Q: What chemical problem does this site on the ASCH domain-containing protein from Nitrososphaerota pose?

A: A binder has to cover nonpolar side chains along a strand and a neighbouring helix while accommodating the acidic and basic residues among them. All structures and outcomes here are computed, so they are plausible predictions that no experiment has checked.

Q: The target sequence is: MRRIIRFKPEYLDLILKGLKTSTIRPGDGGEYAKELILTDGNRRIAAELLAVEVMTLREAVNTRYRLEGYSSPEELYQSIKKIYNSLGPDDPVTIIHFDPKT

The starting minibinder, 93 residues long, is: MTFRVVPLSSGSFVKLIETDEDQARRFMEIMKARQSSLPESARERLRREGLEAAFTEGNLLVARRGSRIFILEVPSEEELEARVEEAIEELLQ

In silico complex, binder last:
């Protein structure tokens, strides 16, 4: 069961500002603990798991981009492709929704 | 928690999340904070079914009854009331 979720420092900044309340990971599912630790390697934020969704990358970027802290689907898509260059729009992704304890 | 995708007769899909009530309420509060305009008629219709609801940026209708969360993509506001009625009739019997 996964408890630690790792982010680039700039994404943790968005989380701390309340602008990012979800994260997208490749693949179908996985089990997450109710109590999460969000980290960039230096900072650690306690959070609670709120929900987990599975969908295509296409659906995720078109419908969840603001929850990810982005202003457009295209900006989110390019960011994801930069991190996961082989991930295509019809591939499954998992969206983890969390409530940071800041 | 559990996650399911439930088809409606129209071919639309509802994402159904079952969790605990506290987590569902907190998820709903996050979605409400990002709420765009939800027409009052749609809000009242959902309230009559015991559903707390928000229509979020990205055209998502999110509704909660107790520990259950329903998420429905609505491509336009014109389709909102039709999709709400369909979901109520098919999922909340």
């Amino acid at each position: 069961m996964r408890r630690i979720i790792r982010f680039k420092p700039e994404y943790l900044d968005l989380i701390l500002k309340g602008l990012k309340t979800s994260t997208i990971r490749p693949g179908d599912g996985g089990e997450y603990a109710k109590e999460l630790i969000l980290t960039d390697g230096n900072r650690r934020i306690a959070a609670e798991l709120l929900a987990v969704e599975v969908m295509t990358l296409r659906e995720a970027v078109n419908t969840r981009y603001r929850l990810e802290g982005y202003s457009s689907p295209e900006e989110l898509y390019q960011s994801i492709k930069k991190i996961y260059n082989s991930l295509g729009p019809d591939d499954p992704v998992t969206i983890i929704h969390f409530d940071p304890k800041t | 928690m559990t996650f399911r995708v439930v088809p409606l007769s129209s071919g639309s899909f509802v994402k159904l999340i079952e969790t605990d009530e506290d987590q569902a309420r907190r998820f709903m509060e996050i979605m409400k904070a990002r709420q765009s305009s939800l027409p009052e008629s749609a809000r009242e219709r959902l309230r009559r079914e015991g559903l707390e609801a928000a229509f979020t940026e990205g055209n998502l209708l999110v509704a909660r009854r107790g520990s259950r969360i329903f998420i429905l993509e609505v491509p336009s506001e014109e389709e909102l009331e039709a999709r709400v009625e369909e979901a109520i009739e098919e999922l909340l019997q």

What does Q23R do to it?

A: It comes out far ahead in the prediction and becomes the current lead. Gln23, in the binder's first helix, hydrogen-bonds to the backbone of target Leu49. Arginine keeps that bond, adds a salt bridge to target Glu48 and lies against Leu50 and Lys34. Its reach and charge probably outweigh both the nearby positive charge of Lys34 and the backbone hydrogen bonds that binder Arg34 loses elsewhere.

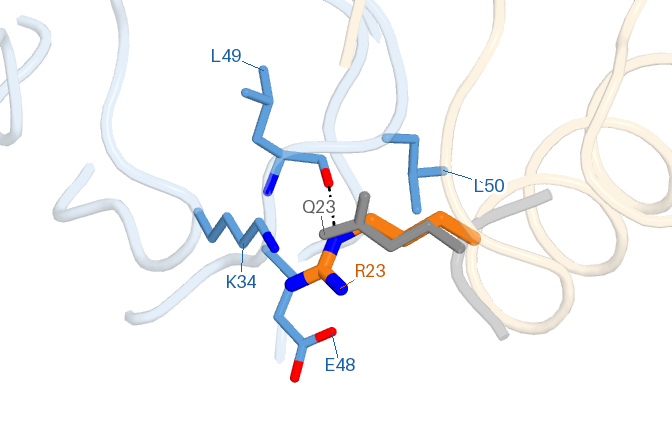
Q23R beside target Lys34, Glu48, Leu49 and Leu50, with the old side chain gray, the new one orange and target residues blue. Only one of the repeated predictions is pictured each time, with dashes for its possible hydrogen bonds; the text follows the consensus of the predictions, so the two can differ.

Q: What about L60V+E18S+E73N?

A: This design scores above the current lead and replaces it. On the binder's strands, Val60 keeps leucine's contact with target Thr63 but not Arg64, and Asn73 gains a hydrogen bond to target Glu59. Position 18 has no steady contact either way. Binder Arg34 also regains bonds to the backbone of target Gly18 and Leu19. A neutral amide plausibly suits Glu59 better than another acid does, though no change is isolated.

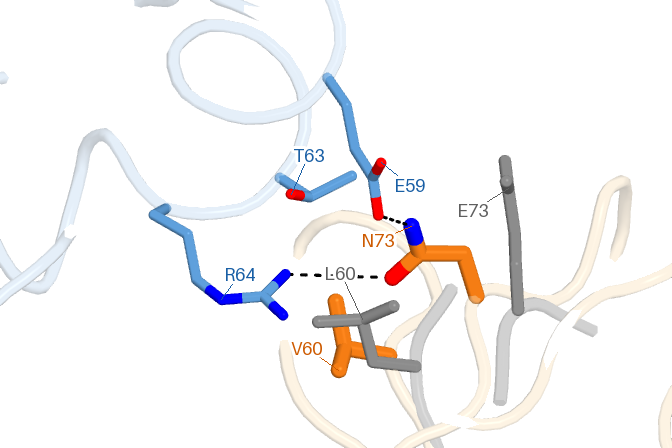
L60V and E73N with target Glu59, Thr63 and Arg64.

Q: And R23Y?

A: It falls far behind in the prediction, and the binder can no longer be placed reliably. Tyrosine lacks the positive charge with which Arg23 pairs with target Glu48, and its rigid ring may be unable to reproduce the bond to the Leu49 backbone. Arginine stays.

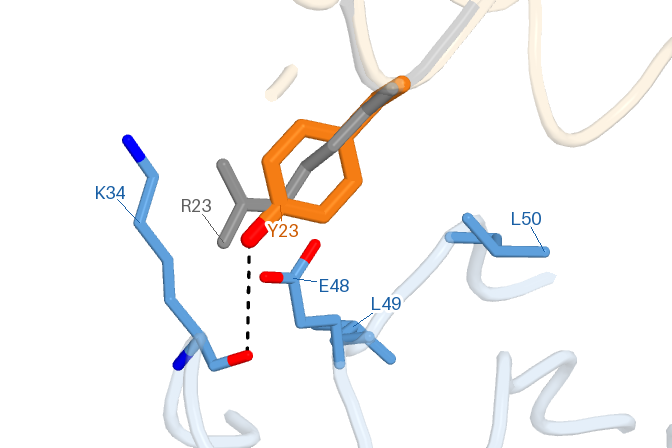
R23Y with target Lys34, Glu48, Leu49 and Leu50.

Q: How does K15N fare?

A: It comes out ahead and is kept. Lys15, on the binder's second strand, touches target Met55 and forms a salt bridge with Glu59, but sits near the positive Arg64. Asparagine instead rests against target Glu53 and hydrogen-bonds to it. Binder Val60 reaches target Arg64, while Asn73 loses its bond to Glu59. A short, neutral, polar group seems to suit these mixed charges, even at the cost of a salt bridge.

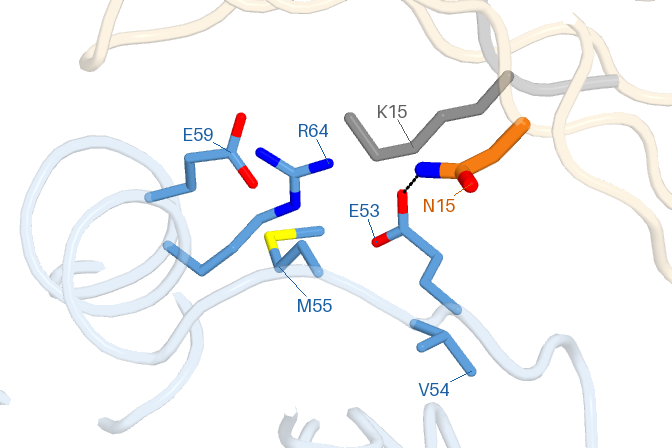
K15N with target Glu53, Val54, Met55, Glu59 and Arg64.

Q: What happens with A33R+S37P?

A: The pair scores above the current lead, so both carry forward. Ala33, in the first helix, has no steady contact, whereas arginine reaches the backbone of target Gly18 with a hydrogen bond. Loop position 37 stays off the target. Binder Asn15 also trades its bond to target Glu53 for one to the Val54 backbone. The arginine's reach could help, as could a loop stiffened by proline.

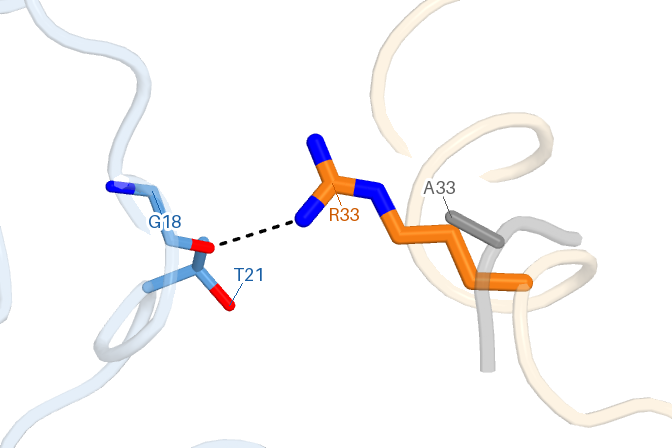
A33R with target Gly18 and Thr21.

Q: What does M1F+M31A+E57D give?

A: A design far below the current lead, with no dependable binding position. In the lead, binder Met1 lies along target Leu49, Leu50 and Ala51, and Met31 touches Leu67. Binder Glu57 hydrogen-bonds to target Tyr65 and forms a salt bridge with Arg66. Phenylalanine is stiffer than methionine, alanine much smaller, and aspartate shorter than glutamate, so any of them might spoil the fit.

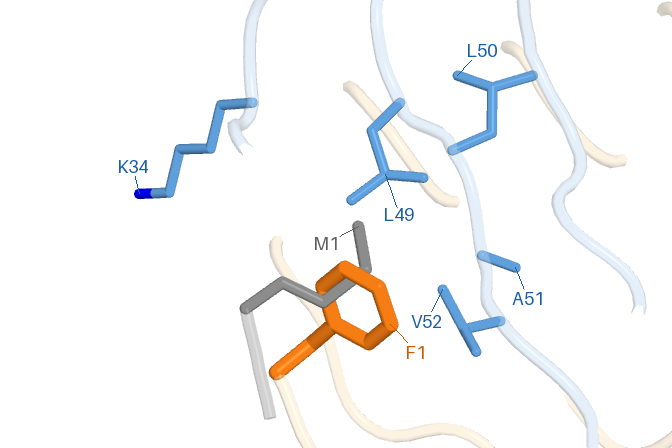
M1F with target Lys34, Leu49, Leu50, Ala51 and Val52.

Q: How about R34F+E90A?

A: The prediction puts it behind the current lead. The binder's loop residue Arg34 now rests against target Arg66, close to a like charge. Phenylalanine removes that repulsion and touches both Arg66 and Leu67, while position 90, in the third helix, makes no steady contact. Binder Phe3 loses target Gly29, but the contacts offer no clear explanation.

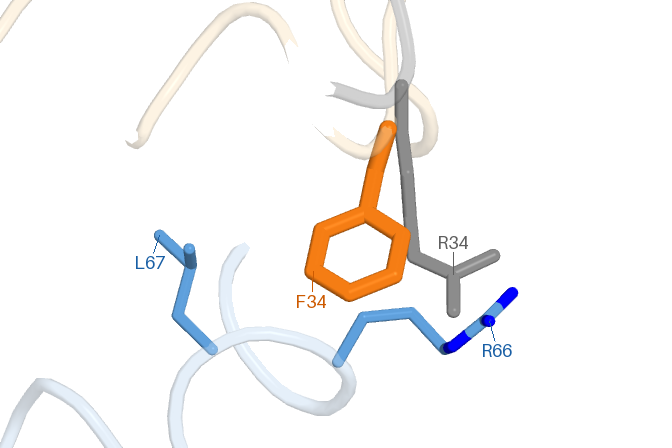
R34F with target Arg66 and Leu67.

Q: And R34F+N59Q?

A: This also scores below the current lead. Phe34 makes the same contacts, and binder Gln59, longer than the asparagine that had no steady partner, touches target Thr63 and bonds to the Asn62 backbone. Added contacts do not guarantee a better design. The shared R34F is a likely cause in both cases, though it never appears alone.

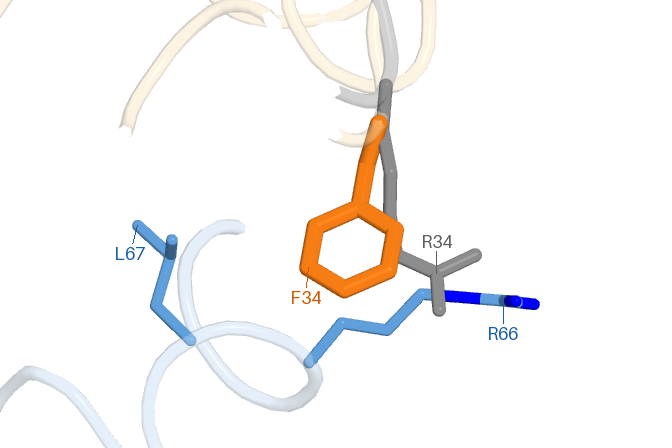
R34F with target Arg66 and Leu67.

Q: What does S36D do?

A: It comes out far behind. Neither serine nor aspartate at this binder loop position touches the target steadily, and binder Arg34 merely loses its proximity to the charge of target Arg66. The contacts do not account for the drop, though a new negative charge might reshape the loop.

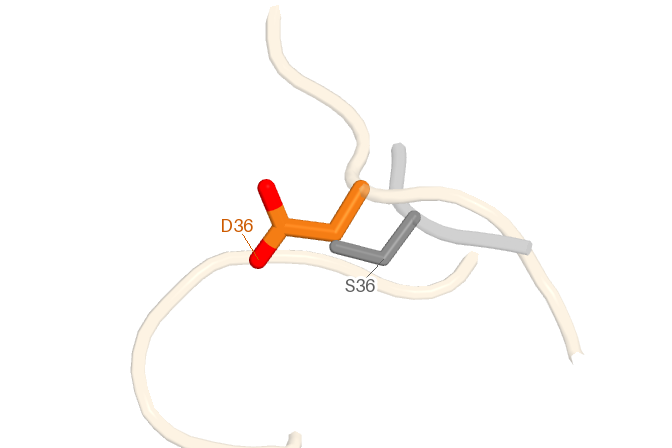
S36D, with no target residue close enough to be drawn.

Q: What about M1V+F3M+V60E?

A: The design scores far below the current lead. Val1 keeps target Leu49 and Ala51 but loses Leu50. On the binder's first strand, Met3 touches target Glu53 and Val54, where phenylalanine meets Gly29 and Val52. Glu60 gains a salt bridge with target Arg64. However, binder Asn15 loses its contacts with target Glu53 and Val54, and binder Ile71 also leaves Glu53. The loosened fit along the target strand may cost more than the bridge returns.

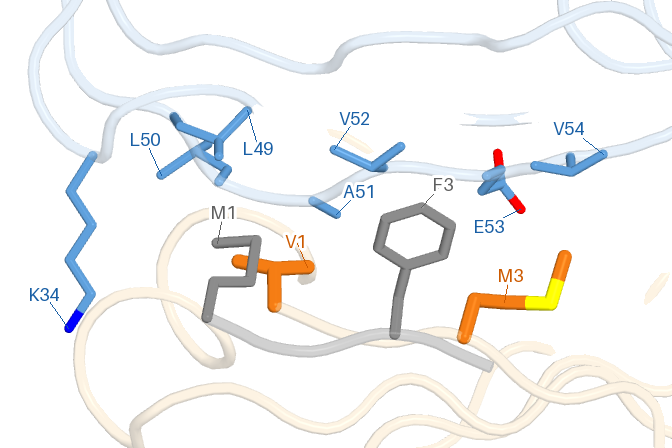
M1V and F3M with target Lys34 and the stretch from Leu49 to Val54.

Q: How does K32R turn out?

A: Far behind in the prediction, although the charge is unchanged. Position 32 in the binder's first helix has no steady target contact with either residue. Binder Arg34 again ceases to sit near the charge of target Arg66, which leaves the result unexplained.

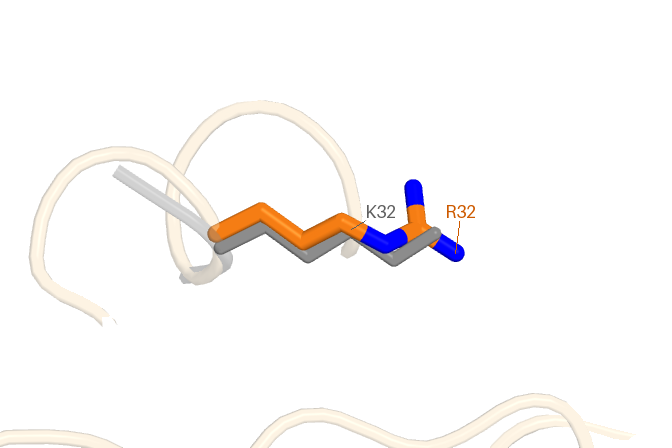
K32R, with no target residue near enough to show.

Q: And I30L+R33Y+E57Q?

A: It scores below the current lead. Leu30 keeps isoleucine's contact with target Thr21 and adds Leu50. Tyr33 gives up arginine's bond to target Gly18, bonding to the Thr63 backbone and lying against Arg66 and Leu67 instead. Gln57 still bonds to target Tyr65 but, being neutral, loses the salt bridge with Arg66. The lost polar links may matter more than the added packing.

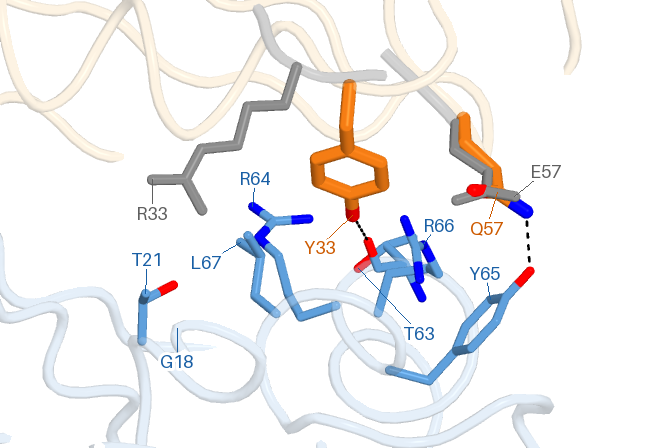
E57Q and R33Y with target Gly18, Thr21 and the stretch from Thr63 to Leu67.

Q: What comes of N15V+N73L?

A: It lands far behind, and the prediction cannot settle on a placement. In the current lead, binder Asn15 bonds to the backbone of target Val54, and binder Asn73 now bonds to target Arg64. Valine and leucine side chains cannot form hydrogen bonds, so they may leave polar target groups covered but unpartnered.

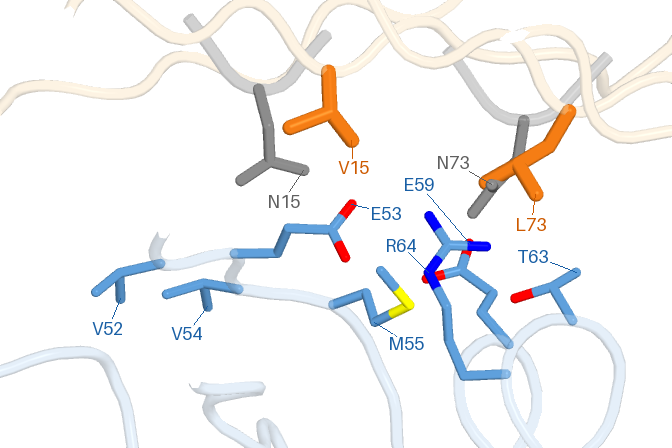
N73L and N15V with target Glu53, Val54, Glu59 and Arg64.

Q: What about I69L?

A: This scores far below the current lead. Neither isomer on the binder's fifth strand contacts the target steadily, and binder Phe3 loses target Gly29. That hardly explains so large a drop. Isoleucine's branching near the backbone favors strands, so the effect may arise within the binder's fold.

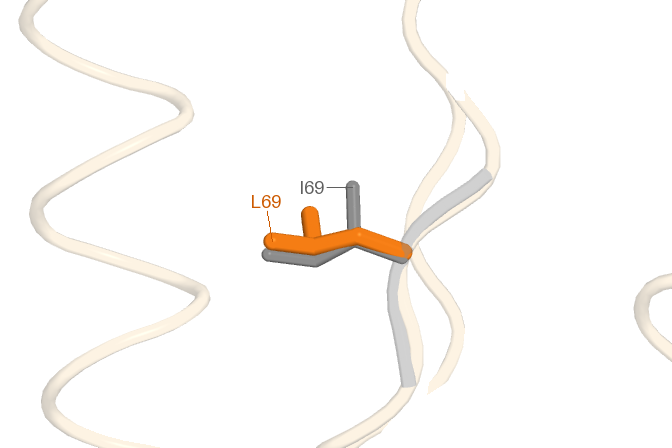
I69L, with no target residue within drawing range.

Q: How does M1Y+F27L+V60I compare?

A: It comes out behind. Tyr1 bonds to the backbone of target Tyr32 and touches Lys34 and Leu49, but leaves Leu50 and Ala51. In the first helix, Leu27 keeps phenylalanine's contacts with target Leu50 and His97 but also misses Ala51. Ile60 touches target Thr63 and Arg64 as valine does. Poorer coverage around Ala51 is a plausible cause.

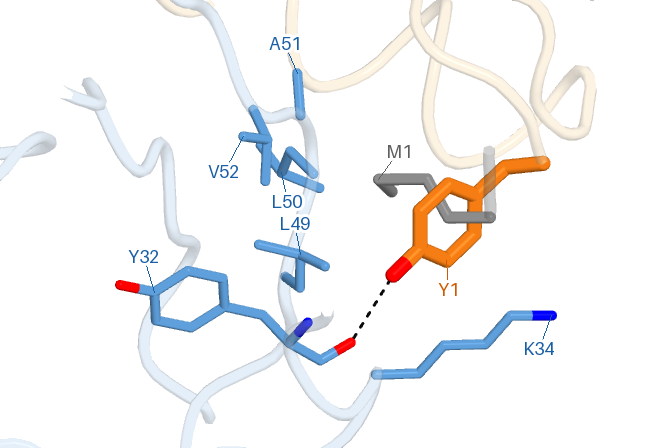
M1Y with target Tyr32, Lys34 and the stretch from Leu49 to Val52.

Q: And M1I+F3H+R33E?

A: The current lead scores above it. Ile1 touches target Lys34 and Leu49, losing Leu50 and Ala51. His3 bonds to the backbone of target Val52 and reaches Glu53 and Val54, but leaves Gly29. Glu33 loses arginine's bond to target Gly18, and binder Arg26 loses its salt bridge to target Glu48. Histidine's gains apparently do not cover these losses.

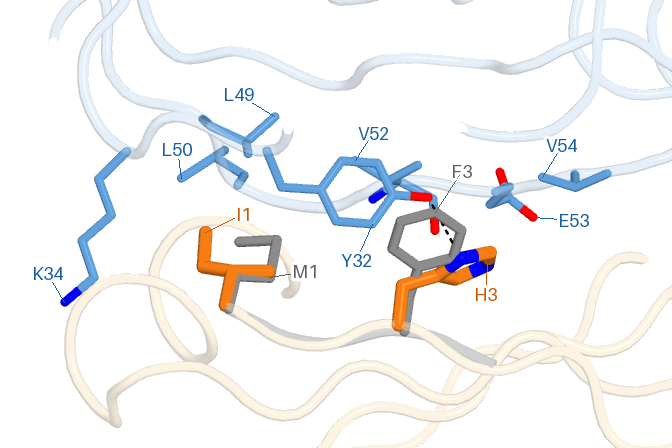
F3H and M1I with target Lys34, Leu49, Leu50, Val52, Glu53 and Val54.

Q: What does S10Q+F13H+A82S do?

A: It comes out ahead in the prediction and becomes the current lead. Phe13, on the binder's second strand, has no steady contact, whereas histidine hydrogen-bonds to target Glu59. Position 10 in a loop and position 82 in the third helix stay off the target. Giving that carboxylate a partner is the most visible explanation, although the other changes may contribute.

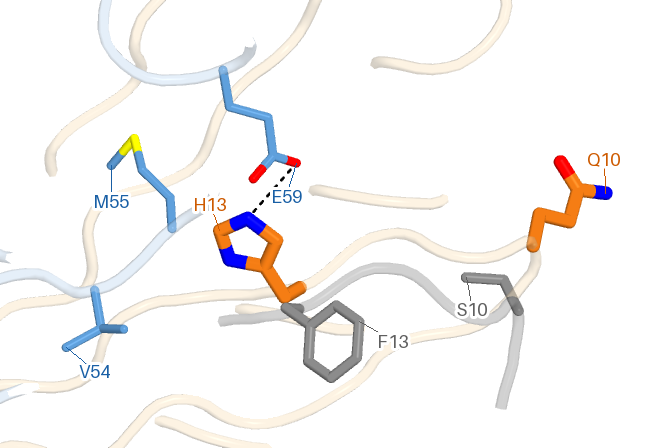
F13H and S10Q with target Val54, Met55 and Glu59.

Q: Which design is best overall?

A: That one, which scores far above the start and has a confidently predicted interface. It carries S10Q+F13H+K15N+E18S+Q23R+A33R+S37P+L60V+E73N+A82S.

Its sequence is: MTFRVVPLSQGSHVNLISTDEDRARRFMEIMKRRQSPLPESARERLRREGLEAAFTEGNVLVARRGSRIFILNVPSEEELESRVEEAIEELLQ

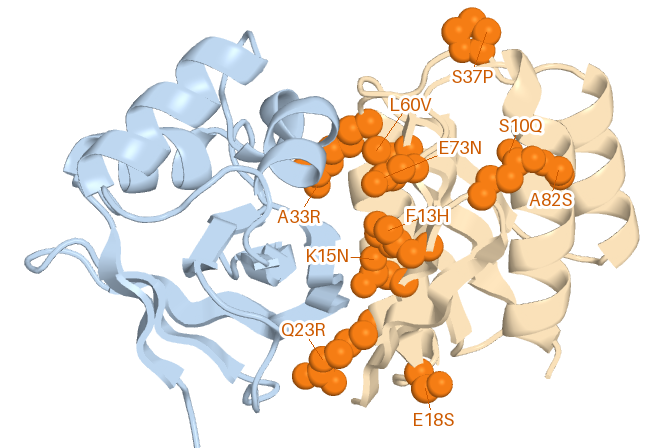
The final complex, with the target pale blue, the binder pale orange and side chains that differ from the start as orange spheres.

Q: What does this target want from a binder?

A: The predictions favor nonpolar cover along the target strand from Leu49 to Val54, supplied by binder Met1, Phe3, Val5, Ile17 and Phe27. Binder Ile30, Met31 and Val60 extend that cover to target Thr21, Leu67 and Thr63.

They also favor long side chains of opposite charge at the edges: binder Arg23 for target Glu48, Arg26 for Glu48 and Asp99, and Glu57 for Arg66. Where target charges mix, compact hydrogen-bonding groups do well, with binder His13 at target Glu59, Asn15 at the Val54 backbone and Asn73 at Arg64. Of all these, only Arg23 and Asn15 are supported by single changes.

The predictions disfavor tyrosine at binder position 23, nonpolar replacements for Asn15 and Asn73 together, and combinations that replace Met1, Arg33, Arg34 or Glu57. They also favor leaving Lys32, Ser36 and Ile69 as they are, since even small changes at these binder positions score far lower despite making no steady contact with the target.